# Substitutions at an antibody interface with the ParE toxin

The target is the ParE toxin of the type II toxin-antitoxin system parDE from Betaproteobacteria.

Target sequence: MAISTTDLLQRAIAFHLRKPGAQQPAADLSGPATAGGFDYIVLRNLGGVLAVYHVMTHSRTLKRLRRWPKAVE

Starting antibody Fv, numbered sequentially along each chain: VH: QVQLVQSGAEVKKPGSSVKVSCKASGGDYSVALISWVRQAPGQGLEYLGWIYLNFDLKKYNEKFKGRVTITADKSTSTAYMELSSLRSEDTAVYYCARSSYRKKNIGAFAYWGQGTMVTVSS VL: DVVMTQSPLSLPVTLGQPASISCRSSQSVTDGDGYTYLYWFQQRPGQSPRRLIYKGSERDSGVPDRFSGSGSGTDFTLKISRVEAEDVGVYYCMQSTQSPKTFGQGTKLEIK

This is the structural model for those sequences.
């Protein structure tokens, strides 16, 4: 049973907004990306990327990245 | 060079459905988001919704939810917009448009298709 | 829905003269982080719309520098410093701060 992209995006936004001072992701700029055979959720506003989450291959859980492939930007 | 090429003009009867296609080419499609906008003759622009070409993520303008279905076929890089239960006031040019995530031109509706005229008449 | 109100709706202009188009939103389109989700589009007769301005004031590539956008919060202006014949068309503002995205009614620019 696959977790939907909508669910993953909602989870990423919720996790991001728990951080004090987190900037608001723009709904129409935030969404999924694929690079190097891996899936990501990218949160953006008009200033650019706010956060990138790696979708873990087996668990389909999210891991916030400190660095990410340029292709997802 | 990003290009969006839409299907040809359609003439439809009230109560029927229409499905307009938008084939994307050029550019990087790992994150392609396609939006749909319409324009009745002599009128302004009206937003319908969007879809990511390569994912199952989409959102509709609530005004059209229930009549508009937006889909994609990633194997052909093509987005579709279907409008059902057509009425004469649905006569319009239907456009697809693509967002950009590049910092130089970020945001909505950065690239546009040529438009598809849909005429609903009895 | 955020209502976008443009004025004037019809704008006859003499070639070489400036033009100014106003757009007001019913709610702020500048978010709490200072980003302005306001766009301007040009639609020449018989053509698809073309984006001119994003972020309220940033020109897209290939847009002549005679076009400029300004404003913040709820009040925005598109200016054309010297109108040329190819500027004839309809201009729309649009906001994307809240769903659904909404456009102004359009301003038809004509050469008189």
């Amino acid at each position: 049973m696959a977790i939907s992209t909508t669910d993953l995006l909602q989870r990423a936004i919720a996790f991001h907004l728990r951080k004090p001072g987190a900037q608001q992701p723009a709904a129409d700029l935030s969404g999924p990306a694929t690079a190097g055979g891996f899936d990501y959720i990218v949160l953006r506003n008009l200033g650019g990327v706010l956060a990138v989450y790696h979708v873990m291959t087996h668990s389909r859980t999210l891991k916030r990245l400190r660095r990410w492939p340029k292709a997802v930007e | 060079q990003v290009q969006l090429v839409q299907s040809g003009a359609e003439v439809k009867k009230p109560g029927s459905s229409v499905k307009v296609s938008c084939k994307a080419s050029g550019g990087d499609y790992s994150v392609a988001l396609i939006s749909w906008v319409r324009q009745a003759p002599g009128q302004g622009l009206e937003y319908l919704g969007w879809i990511y070409l390569n994912f199952d993520l989409k959102k509709y303008n609530e005004k059209f939810k229930g009549r508009v279905t937006i889909t994609a076929d990633k194997s052909t890089s093509t987005a579709y917009m279907e409008l059902s239960s057509l009425r004469s006031e649905d006569t319009a040019v239907y456009y697809c448009a693509r967002s950009s995530y590049r910092k130089k031109n970020i945001g909505a509706f950065a690239y546009w298709g040529q438009g598809t005229m849909v005429t609903v008449s009895s | 829905d955020v209502v976008m109100t443009q004025s004037p709706l019809s704008l006859p202009v003499t070639l070489g003269q400036p033009a100014s188009i106003s757009c007001r939103s019913s709610q702020s389109v500048t978010d709490g982080d200072g980003y302005t989700y306001l766009y301007w589009f040009q639609q020449r007769p018989g053509q698809s719309p073309r984006r001119l301005i994003y972020k309220g004031s940033e020109r897209d590539s290939g847009v002549p520098d005679r076009f400029s956008g300004s404003g913040s919060g709820t009040d925005f202006t598109l200016k054309i410093s010297r109108v040329e014949a190819e500027d004839v068309g309809v201009y729309y503002c649009m906001q994307s701060t809240q769903s659904p995205k909404t456009f102004g009614q359009g301003t038809k620019l004509e050469i008189k």

All complexes described here are computer models, and the outcomes drawn from them are predictions rather than measurements.

## The heavy chain around target Asp28 and Leu29

The first design changes heavy-chain Asp28 to Gly and Ala108 to His, and it ranks about level with the start. In CDR-H1, Gly28 gives up a marginal contact with target Ala71. In CDR-H3, where alanine only grazed target Asp28, His108 hydrogen bonds to that residue's side chain and backbone and rests against target Leu29. Meanwhile, light-chain Asp33 loses its contacts with target Gln23 and Gln24. Gains and losses may cancel, and neither substitution is kept.

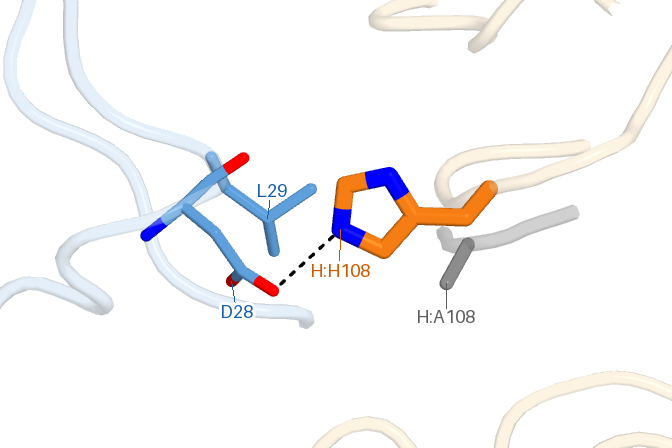
Heavy-chain Ala108 to His is shown beside target Asp28 and Leu29, with the old side chain gray, the new one orange and the target residues blue. Each close-up shows one of several predicted models, with close polar atoms joined by dashes; the text follows the consensus of the predictions, so the two can differ.

Changing heavy-chain Gly107 to Thr drops the design far below the start. Either residue only brushes target Leu29 and Leu46, but with threonine, heavy-chain Ile106 no longer lies against target Leu46, and light-chain Tyr37 loses its hydrogen bond to that leucine's backbone. Glycine may allow a close fit or a CDR-H3 conformation that a side chain disturbs, and it stays.

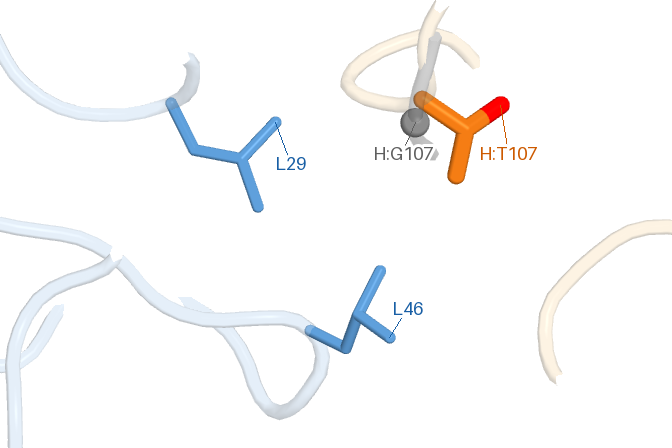
Heavy-chain Gly107 to Thr is shown with target Leu29 and Leu46.

With heavy-chain Leu33 to Gln, the design ranks higher and becomes the best design so far. This CDR-H1 position makes only slight contact with target Asp28 before and after. A polar amide plausibly suits the neighborhood of a carboxylate better than leucine does, but the contacts do not explain the gain. Indeed, two are lost: the hydrogen bond from heavy-chain Tyr52 to the backbone of target Ser30, and the salt bridge from light-chain Lys101 to target Asp28.

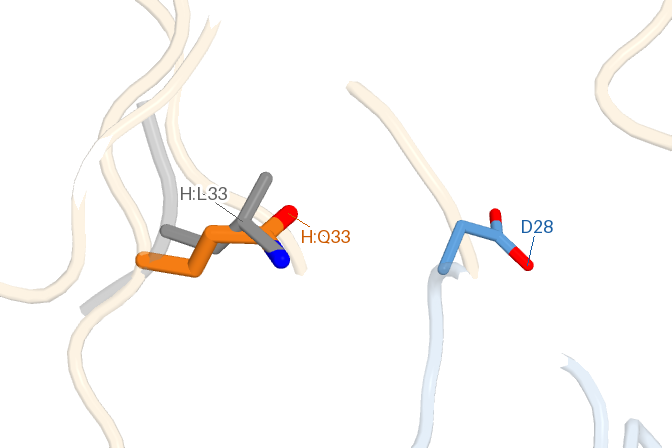
Heavy-chain Leu33 to Gln is shown near target Asp28.

The next design, heavy-chain Tyr101 to Gln, ranks lower than the best design so far. The tyrosine in CDR-H3 lies against both target Leu29 and Arg44, whereas glutamine reaches only the arginine. The salt bridge from light-chain Lys101 returns without rescuing the design. The hydrophobic leucine probably favors a broad ring over a flexible polar side chain, and the substitution is discarded.

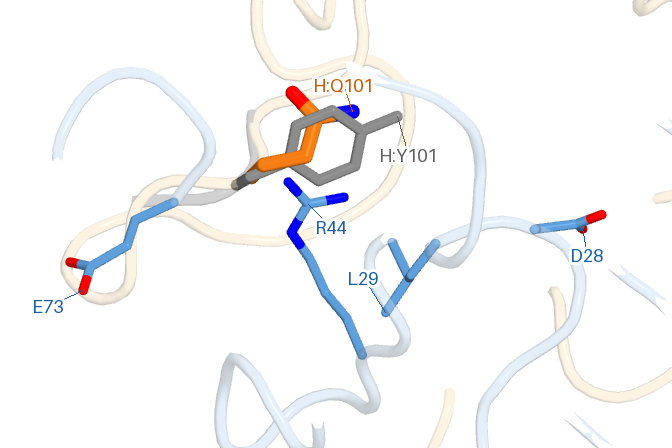
Heavy-chain Tyr101 to Gln is shown among target Asp28, Leu29, Arg44 and Glu73.

## The surfaces at target Pro32 and Leu46

Combining heavy-chain Phe55 to Met with Gly107 to Lys gives a far lower rank. Beforehand, Phe55 in CDR-H2 covers target Pro32, Ala33 and Thr34, and Gly107 sits near target Leu29 and Leu46. Afterward, the complex cannot be modeled reliably, so the new contacts are unknown. The threonine result casts suspicion on the long, charged lysine, although this pair cannot separate the two effects. Both substitutions are dropped.

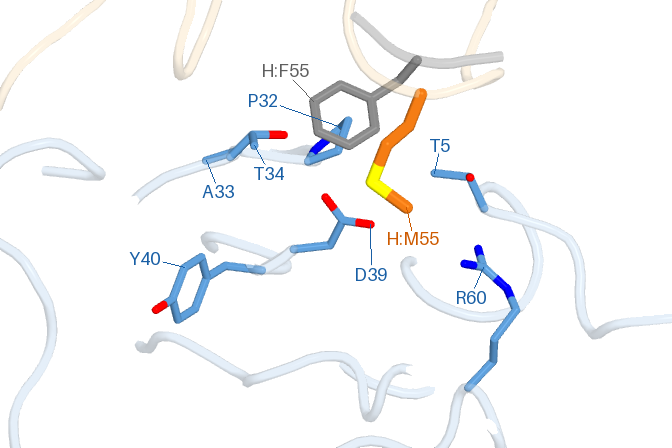
Heavy-chain Phe55 to Met is shown with target residues including Pro32, Ala33, Thr34 and Asp39.

Heavy-chain Gly107 to Ser, made alone, also ranks far lower. Serine has no more than glycine's faint contact with target Leu29 and Leu46, and the hydrogen bond from light-chain Tyr37 to the target Leu46 backbone again disappears. Gains elsewhere, such as heavy-chain Ile106 meeting target Gly48, do not compensate. Even a small side chain seems too much here, so glycine remains.

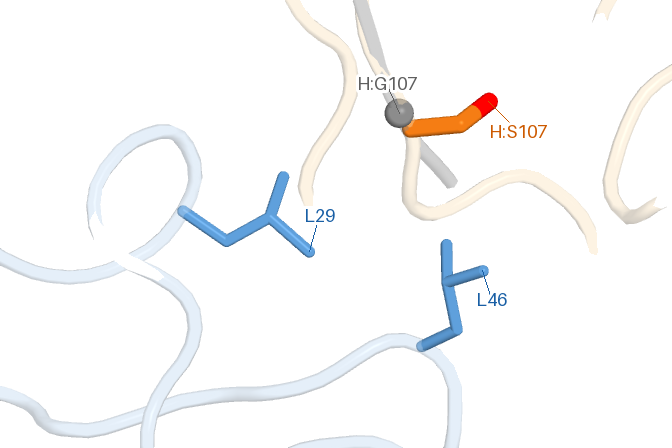
Heavy-chain Gly107 to Ser is shown with target Leu29 and Leu46.

Changing light-chain Tyr37 to Phe leaves the rank about the same. The CDR-L1 ring still rests on target Ala26 and Leu46, but without its hydroxyl it cannot hydrogen bond to the leucine's backbone. Heavy-chain Tyr52 regains its bond to target Ser30. Tyr37 is retained, but its hydrogen bond appears dispensable, which suggests that losing it does not by itself explain the Gly107 results.

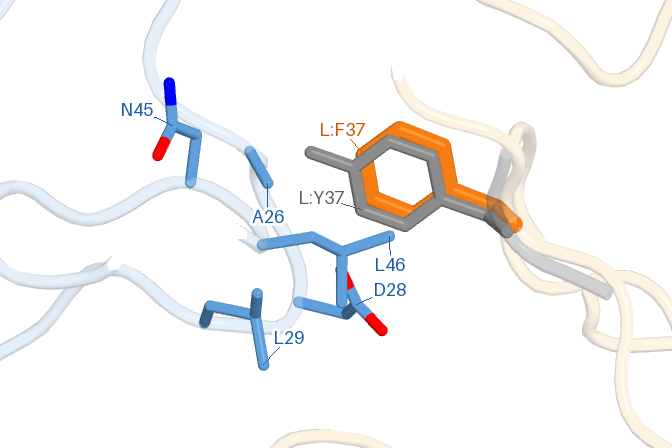
Light-chain Tyr37 to Phe is shown with target residues including Ala26 and Leu46.

## The heavy-chain loops along the target strands

Heavy-chain Ser30 to Tyr makes no clear difference to the rank and is set aside. Serine forms a backbone-to-backbone hydrogen bond with target Thr34 and also bonds to the backbone of target Ala71. Tyrosine replaces both with packing against Ala71, apparently an even trade.

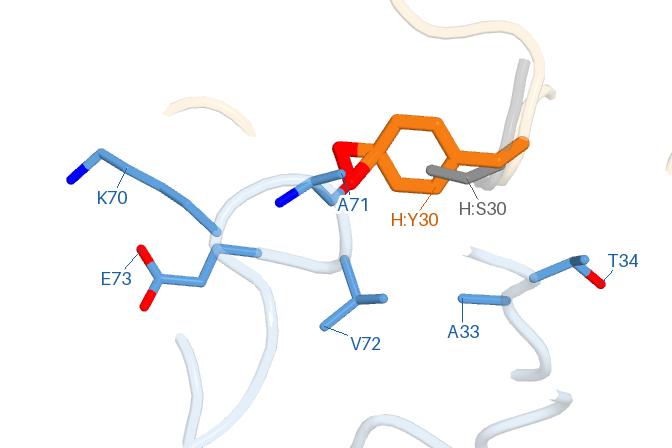
Heavy-chain Ser30 to Tyr is shown with target Thr34, Ala71 and their neighbors.

The rank also holds steady for heavy-chain Asn54 to Leu. Both residues merely skim target Thr34, so there is probably too little contact for polarity to matter. Asparagine stays.

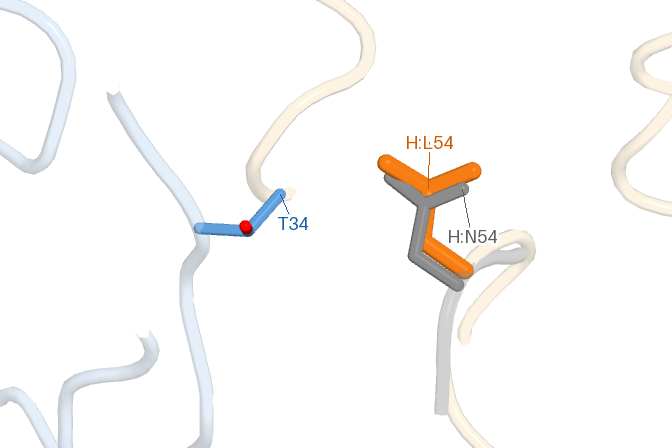
Heavy-chain Asn54 to Leu is shown beside target Thr34.

A design carrying heavy-chain Tyr101 to Phe ranks higher and becomes the best design so far, with Gln33 still in place. Phenylalanine preserves the packing against target Leu29 and Arg44. Nearby, target Asp28 gains a hydrogen bond from heavy-chain Trp50 and salt bridges with heavy-chain Lys59 and light-chain Lys101, while losing a hydrogen bond from light-chain Ser96. Taken with the glutamine result, this suggests that the ring is the useful part of residue 101. Removing the hydroxyl may suit the leucine better or let the surrounding polar groups settle differently.

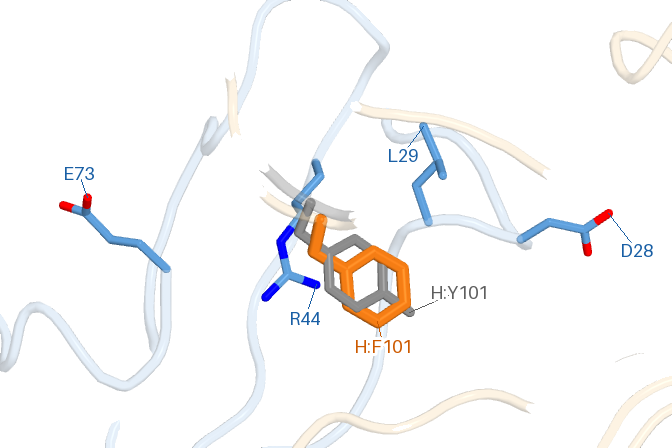
Heavy-chain Tyr101 to Phe is shown among target Asp28, Leu29, Arg44 and Glu73.

Together, heavy-chain Tyr52 to His and Lys103 to His lower the rank. His52 keeps tyrosine's contact with target Pro32 and adds a hydrogen bond to its backbone, while residue 103 stays at the fringe of target Gly47. However, heavy-chain Trp50 and Lys59 both lose their bonds to target Asp28. That loss may outweigh the new bond, though it cannot be assigned to either substitution. Neither is carried forward.

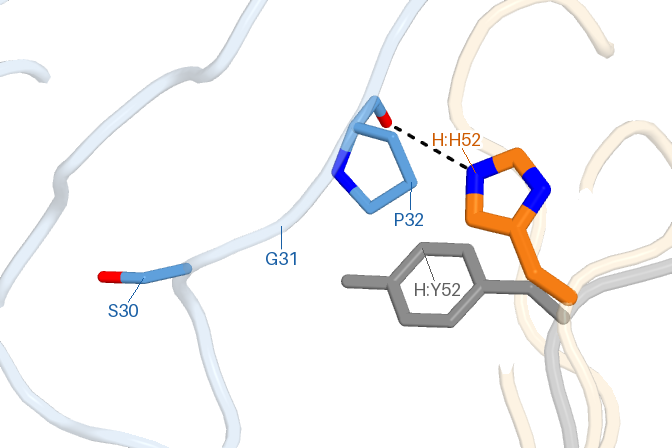
Heavy-chain Tyr52 to His is shown with target Ser30, Gly31 and Pro32.

Pairing heavy-chain Val31 to Asn with Ser99 to Thr yields a higher rank, and both enter the best design so far. Asn31 lies against target Ala33 as valine did and adds a hydrogen bond to the backbone of target Thr34. An amide is a natural partner for the exposed backbone groups of a strand. Thr99 lightly touches target Leu29, where serine had no consistent target contact. Either substitution, or both, could be responsible.

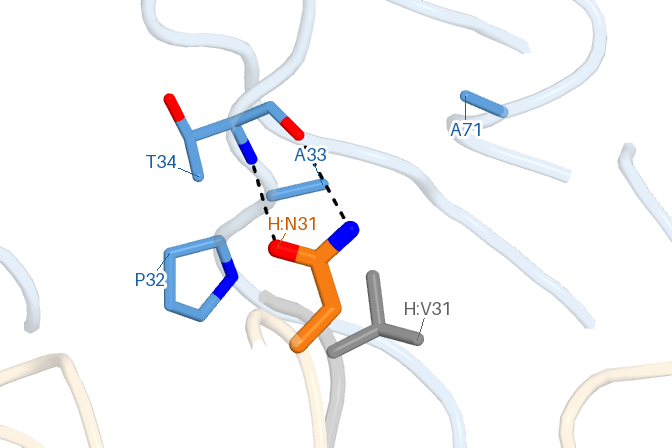
Heavy-chain Val31 to Asn is shown with target Pro32, Ala33, Thr34 and Ala71.

## The light chain at the target Asn45 to Gly47 loop

Light-chain Tyr35 to Asn ranks on a par with the best design so far. Tyrosine spreads across target Asn45, Leu46 and Gly47, whereas the smaller asparagine packs only against Leu46 and hydrogen bonds to the Gly47 backbone. The polar contact may make up for the lost surface. The substitution is not kept.

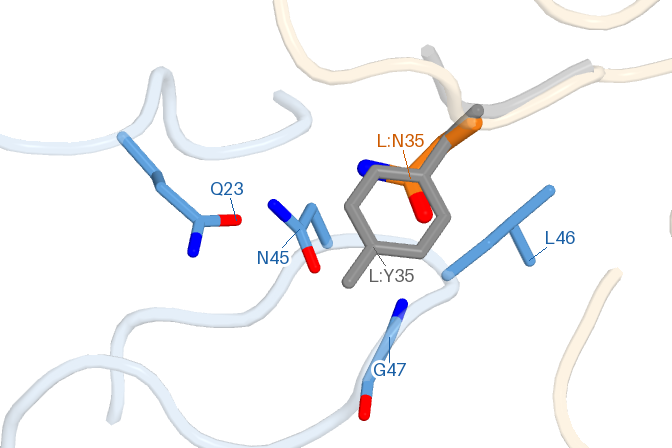
Light-chain Tyr35 to Asn is shown with target Gln23, Asn45, Leu46 and Gly47.

When light-chain Tyr35 to Asn and Tyr37 to Phe are made together, the rank is again essentially unchanged. Asn35 contacts target Asn45 and Leu46 but no longer Gly47, and Phe37 stays against target Ala26 and Leu46 without the backbone hydrogen bond. Covering the leucine may matter more than any particular polar bond from these positions. Both tyrosines remain.

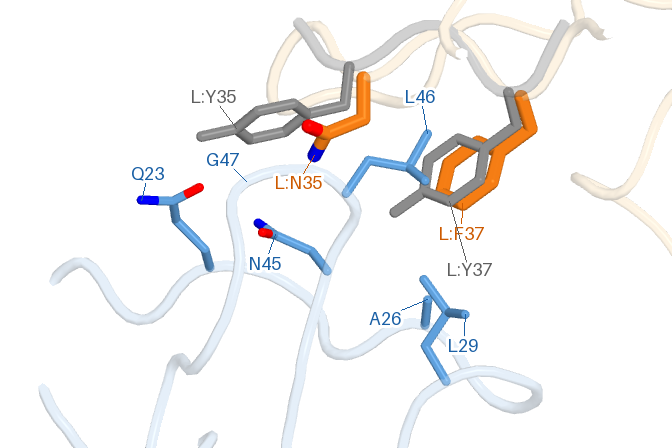
Light-chain Tyr35 to Asn and Tyr37 to Phe are shown with target residues including Ala26, Asn45, Leu46 and Gly47.

## The heavy chain near target Thr34 and Ala71

On its own, heavy-chain Phe55 to Met ties roughly with the best design so far. The flexible, hydrophobic methionine keeps the contacts with target Pro32 and Thr34 and exchanges target Ala33 for Asp39. Heavy-chain Leu57 gains contact with target Pro32, while heavy-chain Ile106 loses target Leu29. Phenylalanine is retained. This tolerance points to Lys107 as the likely cause of the earlier pair's steep fall, although the surrounding sequence has since changed.

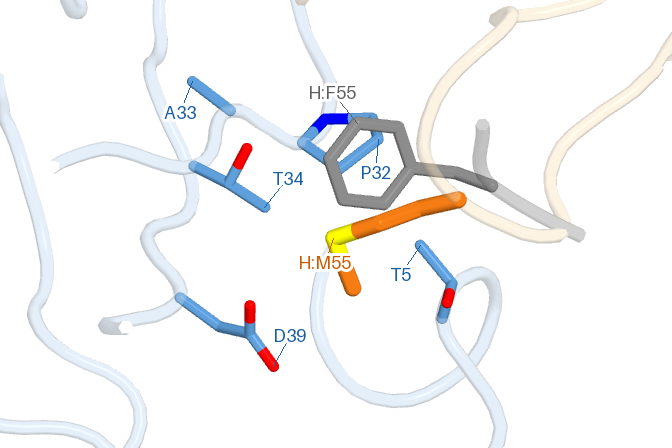
Heavy-chain Phe55 to Met is shown with target Thr5, Pro32, Ala33, Thr34 and Asp39.

Changing heavy-chain Asp28 to Thr scarcely moves the rank and is not adopted. Both residues are only just within reach of target Ala71. Nearby hydrogen bonds rearrange without evident benefit: heavy-chain Ser30 gains bonds to the backbone of target Thr34 and Ala71, and heavy-chain Asn31 switches from the backbone of target Thr34 to that of Glu73.

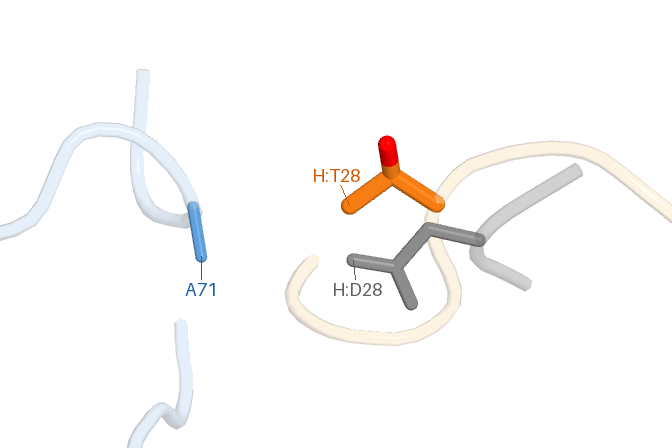
Heavy-chain Asp28 to Thr is shown beside target Ala71.

## The interface as a whole

The best design overall carries four heavy-chain substitutions: Val31 to Asn, Leu33 to Gln, Ser99 to Thr and Tyr101 to Phe. It ranks far higher than the start, and its interface is predicted with confidence.

Final design: VH: QVQLVQSGAEVKKPGSSVKVSCKASGGDYSNAQISWVRQAPGQGLEYLGWIYLNFDLKKYNEKFKGRVTITADKSTSTAYMELSSLRSEDTAVYYCARTSFRKKNIGAFAYWGQGTMVTVSS VL: DVVMTQSPLSLPVTLGQPASISCRSSQSVTDGDGYTYLYWFQQRPGQSPRRLIYKGSERDSGVPDRFSGSGSGTDFTLKISRVEAEDVGVYYCMQSTQSPKTFGQGTKLEIK

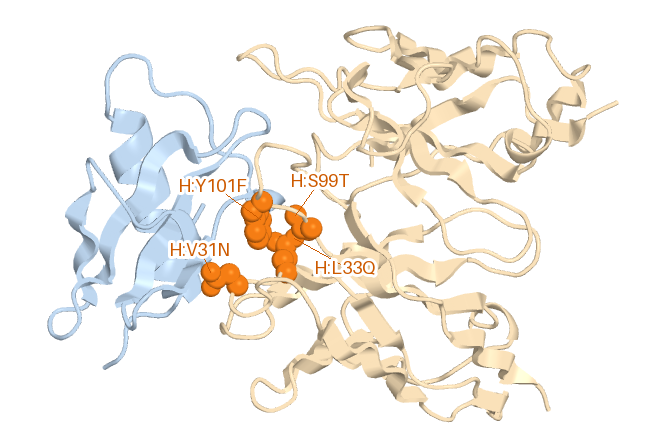
The whole final complex is shown with the target pale blue, the binder pale orange and the side chains that differ from the start as orange spheres.

The predictions favor polar and positive partners around target Asp28. In the final model, heavy-chain Gln33 hydrogen bonds to its backbone and Trp50 to its side chain, while heavy-chain Lys59 and light-chain Lys101 supply salt bridges. Target Leu29 and Leu46 appear to want hydrophobic cover. Heavy-chain Ile106 touches both, and at heavy-chain position 101, against Leu29 and Arg44, phenylalanine is preferred to tyrosine and tyrosine to glutamine.

Along target Pro32 to Thr34, the favored arrangement has heavy-chain Tyr52, a hydrophobic Phe or Met at 55, and Asn31, whose benefit is seen only together with Thr99. Light-chain positions 35 and 37 flank target Leu46 with more latitude, accepting Asn and Phe respectively. The substitutions tried at heavy-chain positions 28, 30 and 54 make little difference.

Above all, the predictions argue against adding a side chain at heavy-chain Gly107. They also disfavor losing the ring at heavy-chain 101 and placing histidines at both 52 and 103. An added hydrogen bond is no assurance of better predicted binding when contacts elsewhere are lost.